The target is protein YnfN from Enterobacteriaceae.

Target sequence: MRKLIVFFNGNDPYLIEVGEHLDSLRLEYPDTTNIDLQIMSFLYPGRDIIEECFFASDRQLDEREIIQAREMLY

Starting binder sequence: MLIINFSGKDGHQRAVAIDLEKETFHRIYDADADEDEEDIAALERLGRRRLAGRPRGRRLFEAAIRRLRRRQ

Structure prediction before any mutation:
Amino acid sequence: MRKLIVFFNGNDPYLIEVGEHLDSLRLEYPDTTNIDLQIMSFLYPGRDIIEECFFASDRQLDEREIIQAREMLY
Amino acid sequence: MLIINFSGKDGHQRAVAIDLEKETFHRIYDADADEDEEDIAALERLGRRRLAGRPRGRRLFEAAIRRLRRRQ
């Protein structure tokens, strides 16, 4: 299982655990339309080592947003 | 956000995210997943256990399960 940070539909980011081989998620908007989100990775600067962090988003993200979400959710 | 998350034996993802404050939910699933009744039933059992003390969450979750499941 792999932790994934999700940015979707203007919600606060949240964590979900997914299969480690998963490339994408399909999420459903309130109007029942769907979007496929690619699972992306980001190199998070940990205290001792650089850690790979996974996320998916329906919008453009700034690097800072991903870092903040990681620190809030992990 | 409350997440009820089930990964099937084949690695396919089925989950429901529930916002209790807004009283909404959305489905999360693998684009390639087939609608398998066995996996939907497993997700249903998991959600009923996780939401036993949360009547509003349970109501939203049951609505999500009905959307996943055809009555036929």
């Amino acid at each position: 299982m792999r932790k994934l940070i999700v940015f979707f539909n203007g919600n606060d980011p949240y964590l979900i655990e997914v299969g480690e081989h998963l490339d994408s998620l399909r999420l459903e908007y309130p109007d029942t339309t769907n979007i496929d989100l690619q699972i992306m990775s980001f190199l998070y600067p940990g205290r001792d080592i650089i850690e790979e962090c996974f996320f998916a988003s329906d919008r453009q993200l700034d690097e800072r947003e991903i870092i903040q979400a990681r620190e809030m959710l992990y | 956000m409350l997440i009820i998350n089930f990964s099937g034996k084949d690695g396919h993802q089925r989950a429901v995210a529930i916002d209790l404050e807004k009283e909404t939910f959305h489905r999360i699933y693998d684009a390639d997943a087939d609608e398998d009744e066995e996996d939907i039933a497993a997700l249903e059992r998991l959600g009923r256990r996780r939401l036993a003390g949360r009547p509003r969450g349970r109501r939203l979750f049951e609505a999500a399960i009905r959307r996943l499941r055809r009555r036929q």

All structures and binding outcomes here are computed predictions, untested by experiment.

## Step 1: Ser7 and Arg27

The predicted affinity conferred by the binder edits p.Ser7Ile and p.Arg27Gly exceeds that of the starting design. Ile7, on the first strand, packs against target Met1 and Val18, where serine only grazes Met1. Gly27, on the third strand, gives up packing and a salt bridge with target Glu28 but keeps their backbone hydrogen bond. The added hydrophobic contact may outweigh that loss, though neither edit is tested alone. This design becomes the baseline.

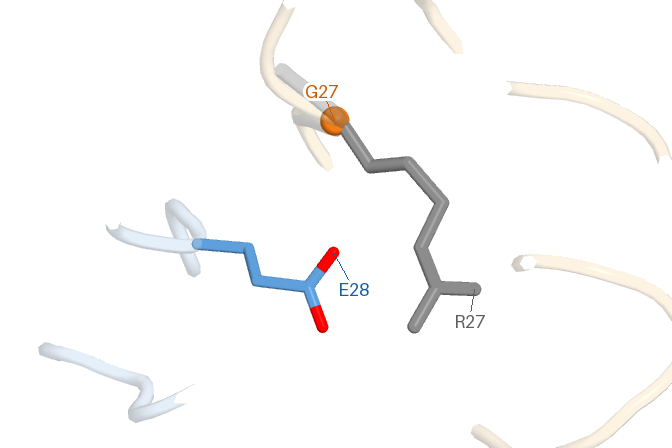
Binder edit p.Arg27Gly beside target Glu28, with the old side chain gray, the new residue orange and the target blue. Here and below, any dashes link polar atoms that lie close in one sampled model; the description keeps to bonds found in a majority of the models.

## Step 2: Gly27

The outcome of p.Gly27Asn is a predicted gain in binding. Asparagine keeps the backbone pairing with target Glu28 and adds a side-chain hydrogen bond to it. An amide is a good donor to a carboxylate, which probably explains the gain. The edit is kept.

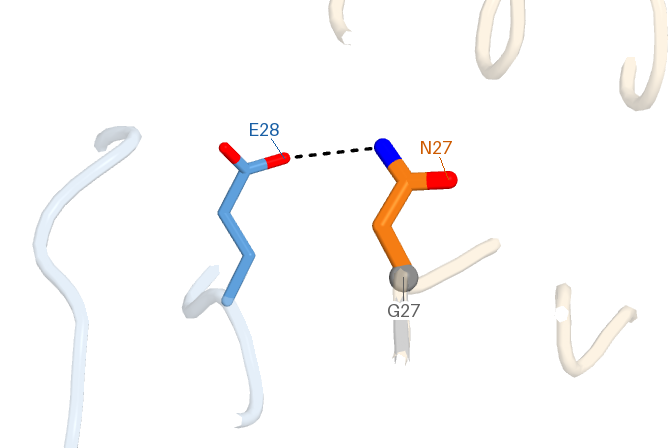
Binder edit p.Gly27Asn beside target Glu28.

## Step 3: Asn5, Phe25 and Arg54

If the binder takes on p.Asn5Ile, p.Phe25Tyr and p.Arg54Asn, its engagement is expected to be severely impaired. No reliable bound arrangement emerges. In the baseline, Asn5 rests on target Ile16 and hydrogen-bonds to the backbone of target Glu17, which an isoleucine side chain cannot do. The other two positions lack stable contacts, making position 5 the likeliest cause. The baseline stands.

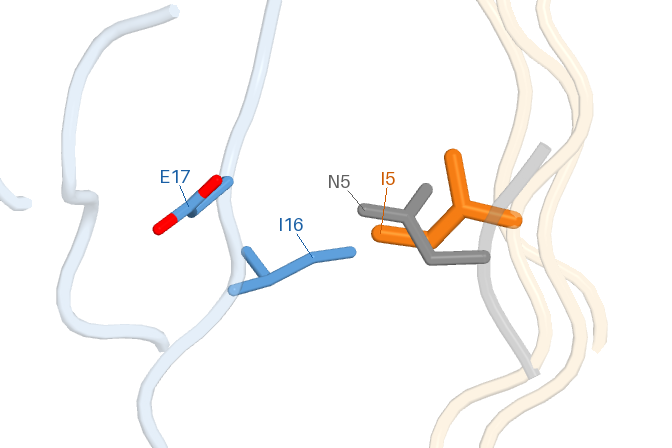
Binder edit p.Asn5Ile with target Ile16 and Glu17.

## Step 4: Asp30 and Ala52

With p.Asp30Glu and p.Ala52Arg, both in loops, modelled binding improves. Glu30 packs against target Leu22, which the shorter aspartate hardly reaches, while Arg52 makes no lasting contact. Elsewhere, binder Gln13 gains a hydrogen bond to the backbone of target Gly19, and binder Tyr29 loses one to target Glu28. Glutamate's extra methylene plausibly helps, and both edits carry forward.

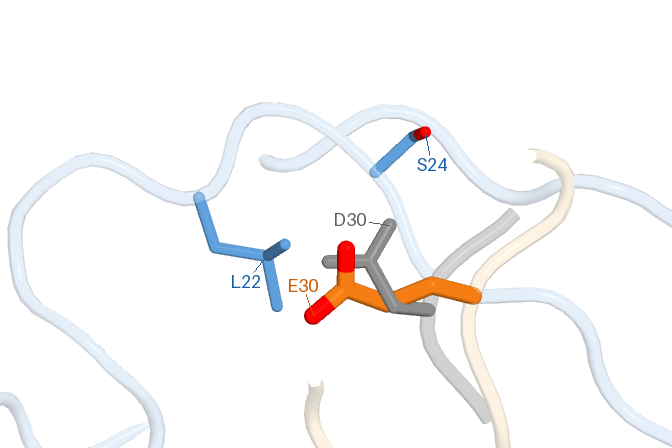
Binder edit p.Asp30Glu with target Leu22 and Ser24.

## Step 5: Asn5, Glu23 and Leu43

The computed affinity conferred by p.Asn5Glu, p.Glu23Gly and p.Leu43Phe roughly equals that of the baseline. Glu5 reproduces asparagine's contacts with target Ile16 and Glu17, and positions 23 and 43 stay out of the interface. A new hydrogen bond from the backbone of binder Ala31 to target Arg26 brings no evident net benefit. The edits are not kept.

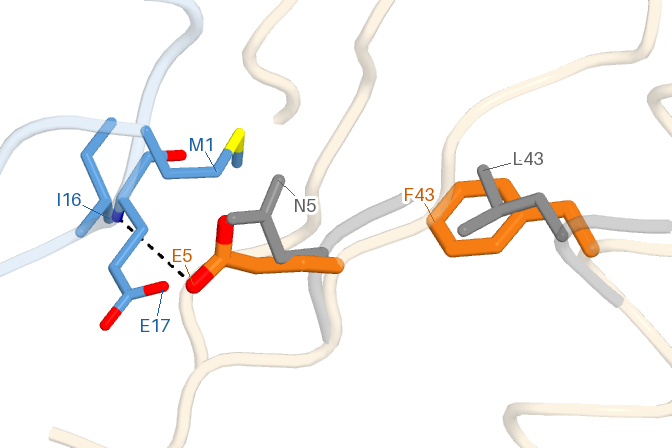
Binder edits p.Asn5Glu and p.Leu43Phe with target Met1, Ile16 and Glu17.

## Step 6: Gln13 and Glu30

The outcome of p.Gln13Glu and p.Glu30Asp is a large predicted loss of binding. Gln13, on the second strand, hydrogen-bonds to the target backbone at Glu17 and Gly19 and lies against target Val18 and Leu25. Glu13 keeps only the Val18 contact, perhaps because a carboxylate cannot donate hydrogen bonds. Asp30 still meets target Leu22, but binder Arg67 loses its bond to the backbone of target Pro30. The baseline is unchanged.

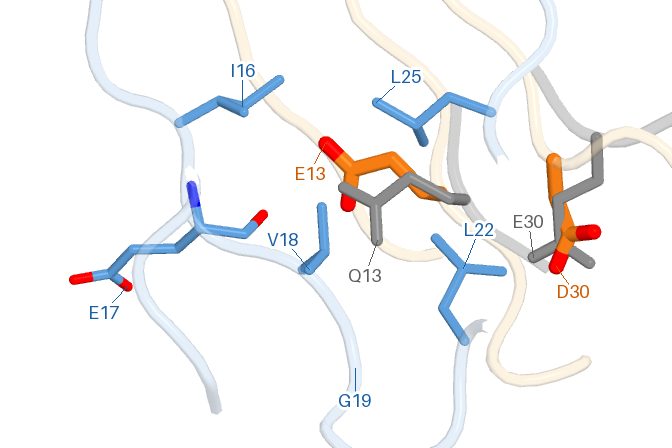
Binder edits p.Gln13Glu and p.Glu30Asp with target Glu17, Val18, Gly19, Leu22 and Leu25.

## Step 7: Asn5, Gln13 and Glu35

If the binder takes on p.Asn5Glu, p.Gln13Leu and p.Glu35Asp, its engagement is predicted to be enhanced. Glu5 keeps asparagine's contacts and adds packing against target Glu17, while binder Ile28 gains contact with target Ile16. Leu13 forfeits glutamine's hydrogen bonds and only brushes the target, and loop residue 35 remains uninvolved. Better packing across the strands may compensate, but no single edit can be credited. All three enter the baseline.

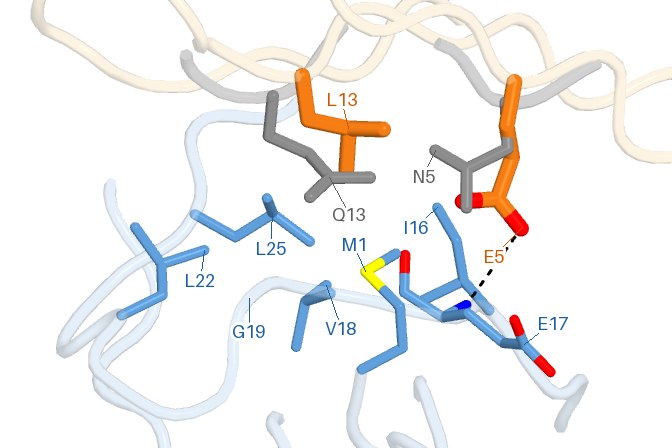
Binder edits p.Gln13Leu and p.Asn5Glu with target Ile16, Glu17, Val18, Gly19 and Leu25.

## Step 8: Leu13, Asn27 and Tyr29

With p.Leu13Ile, p.Asn27Glu and p.Tyr29Trp, modelled binding suffers badly. Ile13 packs against target Leu25, and Trp29 spreads over more of the target than tyrosine but loses the hydrogen bond to target Asn34. Glu27 puts a negative charge beside target Glu28, and binder Ile3 loses contact with target Ile16. Repulsion and lost interactions seem to outweigh the new packing. The edits are dropped.

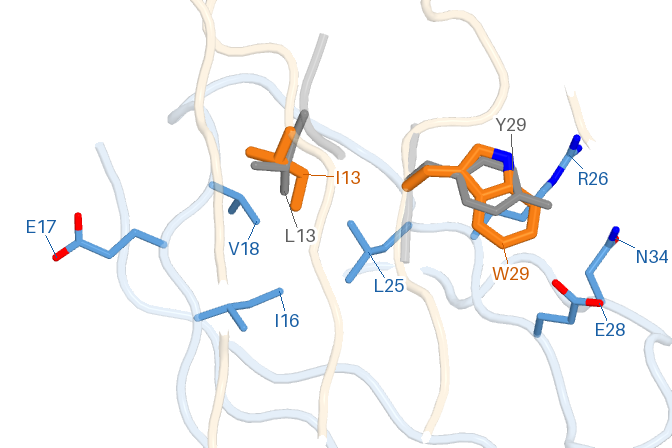
Binder edits p.Tyr29Trp and p.Leu13Ile with target Leu25, Arg26, Glu28 and Asn34.

## Step 9: Ile3 and Ile28

The predicted affinity conferred by p.Ile3His and p.Ile28Thr falls far below that of the baseline, and the binder can no longer be placed with confidence. Both baseline isoleucines cover target Tyr14 and Ile16, and Ile28 also reaches target Leu25 and Leu27. More polar side chains probably suit this hydrophobic patch poorly, although their separate effects are unknown. Both isoleucines stay.

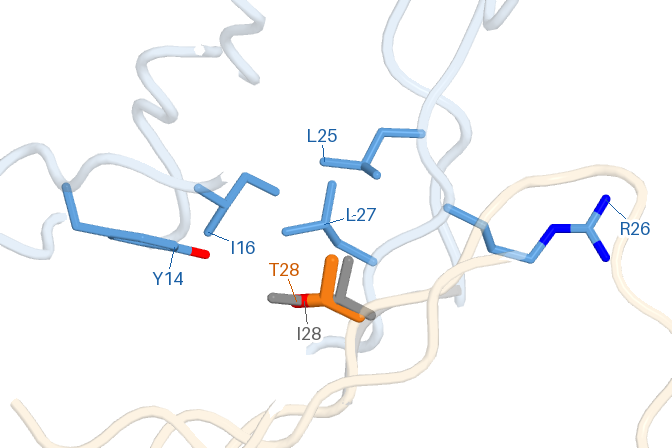
Binder edit p.Ile28Thr with target Tyr14, Ile16, Leu25 and Leu27.

## Step 10: Ala17 and Tyr29

The outcome of p.Ala17Leu and p.Tyr29Phe is a steep loss of computed binding, with no dependable model of the complex. Phenylalanine lacks the hydroxyl that presumably links Tyr29 to target Asn34. Leucine may also crowd the second-strand site where Ala17 skims target Tyr14. Either could be responsible, and neither is kept.

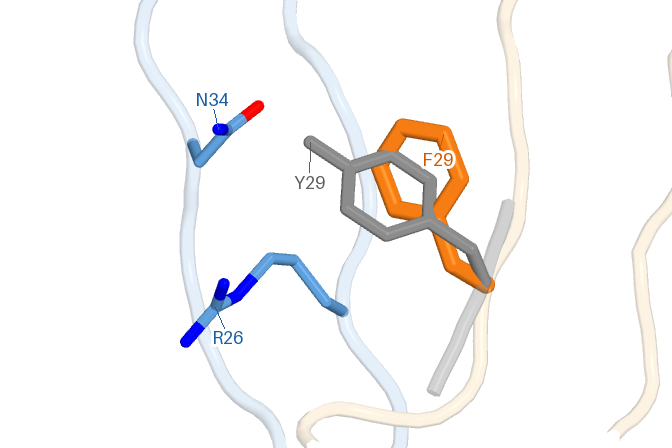
Binder edit p.Tyr29Phe with target Arg26 and Asn34.

## Step 11: Glu5 and Ile7

If the binder takes on p.Glu5Asp and p.Ile7Leu, its engagement is expected to be impaired. Asp5 loses the packing against target Ile16 and Glu17 and the bond to the latter's backbone, while Leu7 loses target Met1. Charge and hydrophobicity are conserved, so side-chain reach and shape appear to matter on this strand. The baseline holds.

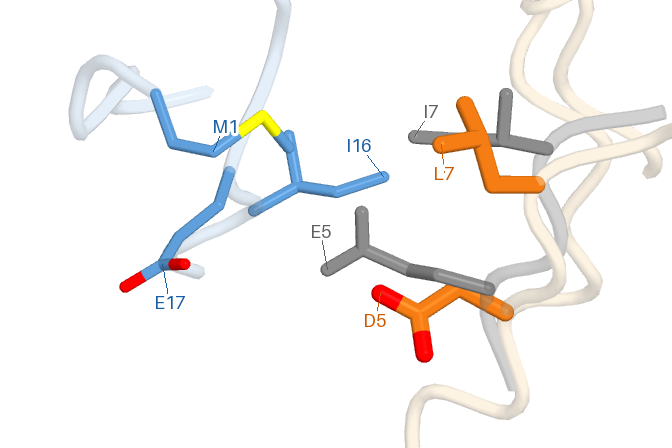
Binder edits p.Glu5Asp and p.Ile7Leu with target Met1, Ile16 and Glu17.

## Step 12: Ile7 and Leu13

With p.Ile7Met and p.Leu13Phe, predicted binding suffers. Phe13 settles against target Ile16, Val18 and Leu25, but Met7 lets go of target Met1, and binder Ile28 parts from target Ile16. The ring's new contacts apparently fail to repay these losses, and the edits are set aside.

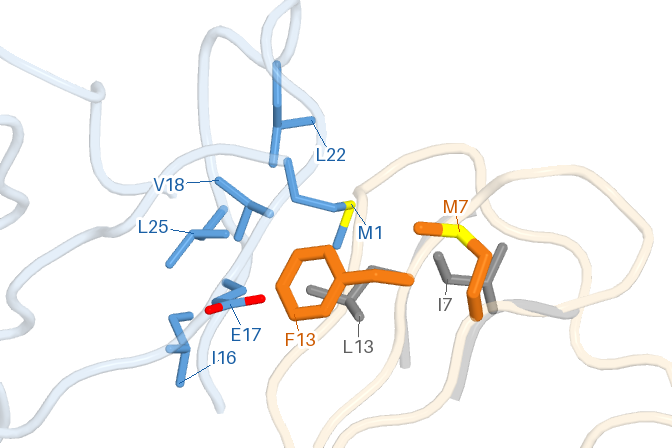
Binder edits p.Leu13Phe and p.Ile7Met with target Met1, Ile16, Val18 and Leu25.

## Step 13: Arg67

The modelled affinity conferred by p.Arg67Glu trails that of the baseline. From the second helix, Arg67 forms a salt bridge with target Glu28 and a hydrogen bond to the backbone of target Pro30. Glutamate removes both and brings like charges together, suggesting that this site prefers a positively charged donor. Arg67 stays.

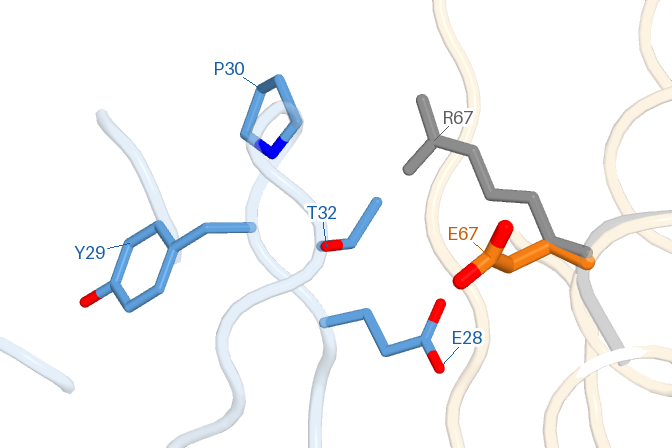
Binder edit p.Arg67Glu with target Glu28 and Pro30.

## Step 14: Glu5, Leu13 and Asn27

The outcome of p.Glu5Gln, p.Leu13Pro and p.Asn27Phe is a large predicted loss of binding. Gln5 keeps the bond to target Glu17 but loses its packing, and Phe27 trades the side-chain hydrogen bond to target Glu28 for simple contact. Pro13 touches target Leu22 but, lacking a backbone NH, may distort its strand. Binder Ile3 and Tyr29 also lose target Ile16 and Asn34, respectively. None of the edits is retained.

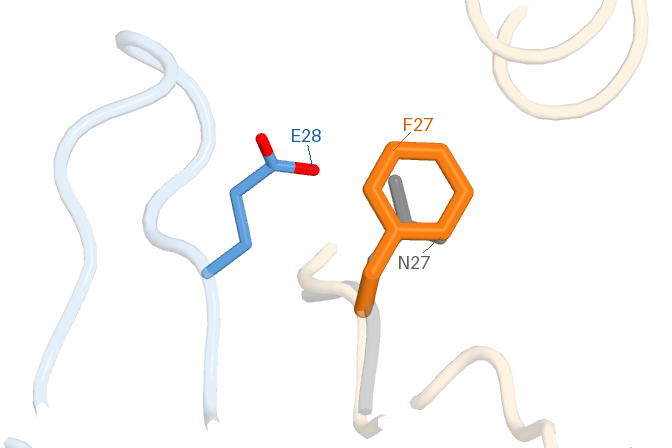
Binder edit p.Asn27Phe beside target Glu28.

## Step 15: Glu5, Leu13 and Asn27 again

If the binder takes on p.Glu5Ile, p.Leu13Arg and p.Asn27Ile, its engagement is predicted to be greatly impaired. No credible complex emerges, so any explanation is tentative. The isoleucines cannot supply the side-chain hydrogen bonds to target Glu17 and Glu28, and Arg13 would bring charge near target Val18 and Leu25. The baseline remains.

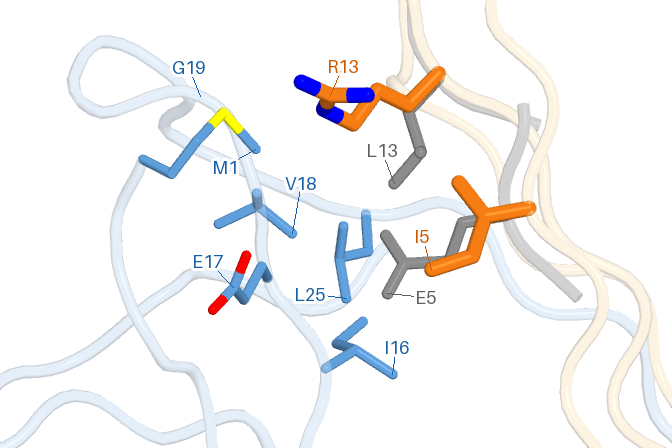
Binder edits p.Leu13Arg and p.Glu5Ile with target Ile16, Glu17, Val18 and Leu25.

## Step 16: Ala15 and Asn27

With p.Ala15Trp and p.Asn27Tyr, computed binding suffers. On the second strand, Trp15 covers target Ile16, Val18 and Leu25, where alanine only grazes Ile16. However, binder Ile3 and Glu5 both lose target Ile16, and Glu5 loses its bond to target Glu17, as though the indole displaces them. Tyr27 contacts target Glu28 without asparagine's side-chain bond. Binder Lys22 gains a bond to the backbone of target Gly10, while binder Glu21 nears the like-charged target Asp12. Neither edit is adopted.

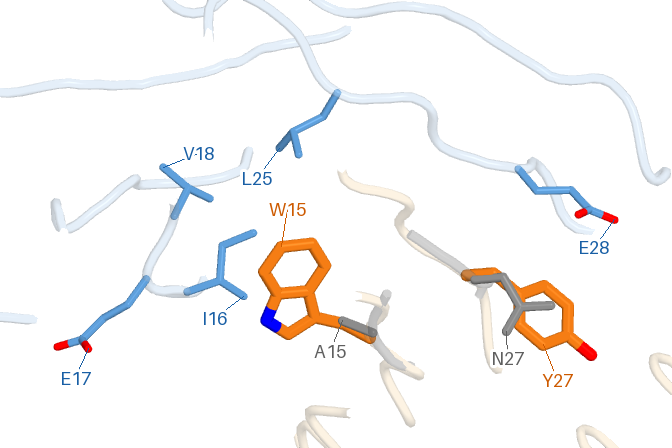
Binder edits p.Asn27Tyr and p.Ala15Trp with target Ile16, Val18, Leu25 and Glu28.

## What the predictions favor

The best design is the baseline from step 7, with a confidently modelled interface and far better predicted binding than the start. It carries p.Asn5Glu, p.Ser7Ile, p.Gln13Leu, p.Arg27Asn, p.Asp30Glu, p.Glu35Asp and p.Ala52Arg.

Final binder sequence: MLIIEFIGKDGHLRAVAIDLEKETFHNIYEADADDDEEDIAALERLGRRRLRGRPRGRRLFEAAIRRLRRRQ

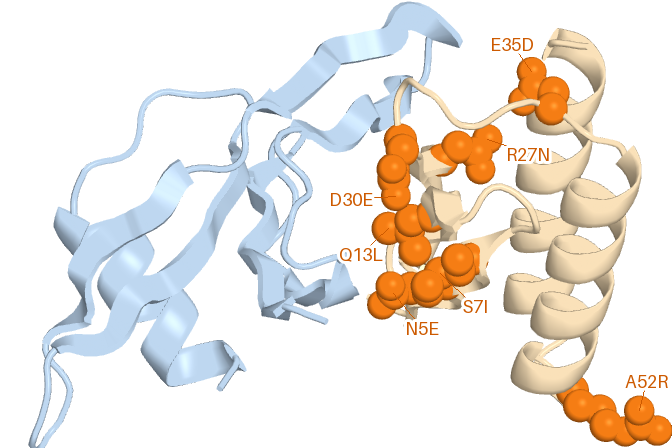
The final complex, with the target pale blue, the binder pale orange and side chains that differ from the start as orange spheres.

The predictions favor a binder strand whose residues 27 and 29 pair with the backbone of target Glu28 and Arg26, while binder Ile3 and Ile28 cover the hydrophobic patch around target Tyr14 and Ile16. Binder Met1 and His26 also contact Tyr14, though they are never varied. At the edges, binder Ile7 suits target Met1, and binder Glu30 reaches target Leu22.

The favored polar contacts are specific: glutamate or asparagine at binder position 5 for the backbone of target Glu17, tyrosine at 29 for target Asn34, and asparagine at 27 with arginine at 67 for target Glu28. Position 13 accommodates leucine or glutamine.

The predictions disfavor negative charge beside target Glu28. On the less certain evidence of combined edits, they also disfavor polar residues at binder positions 3 and 28, hydrophobic or aromatic replacements for the hydrogen-bonding side chains, and large rings at 13 or 15, whose added contacts come with losses around target Ile16.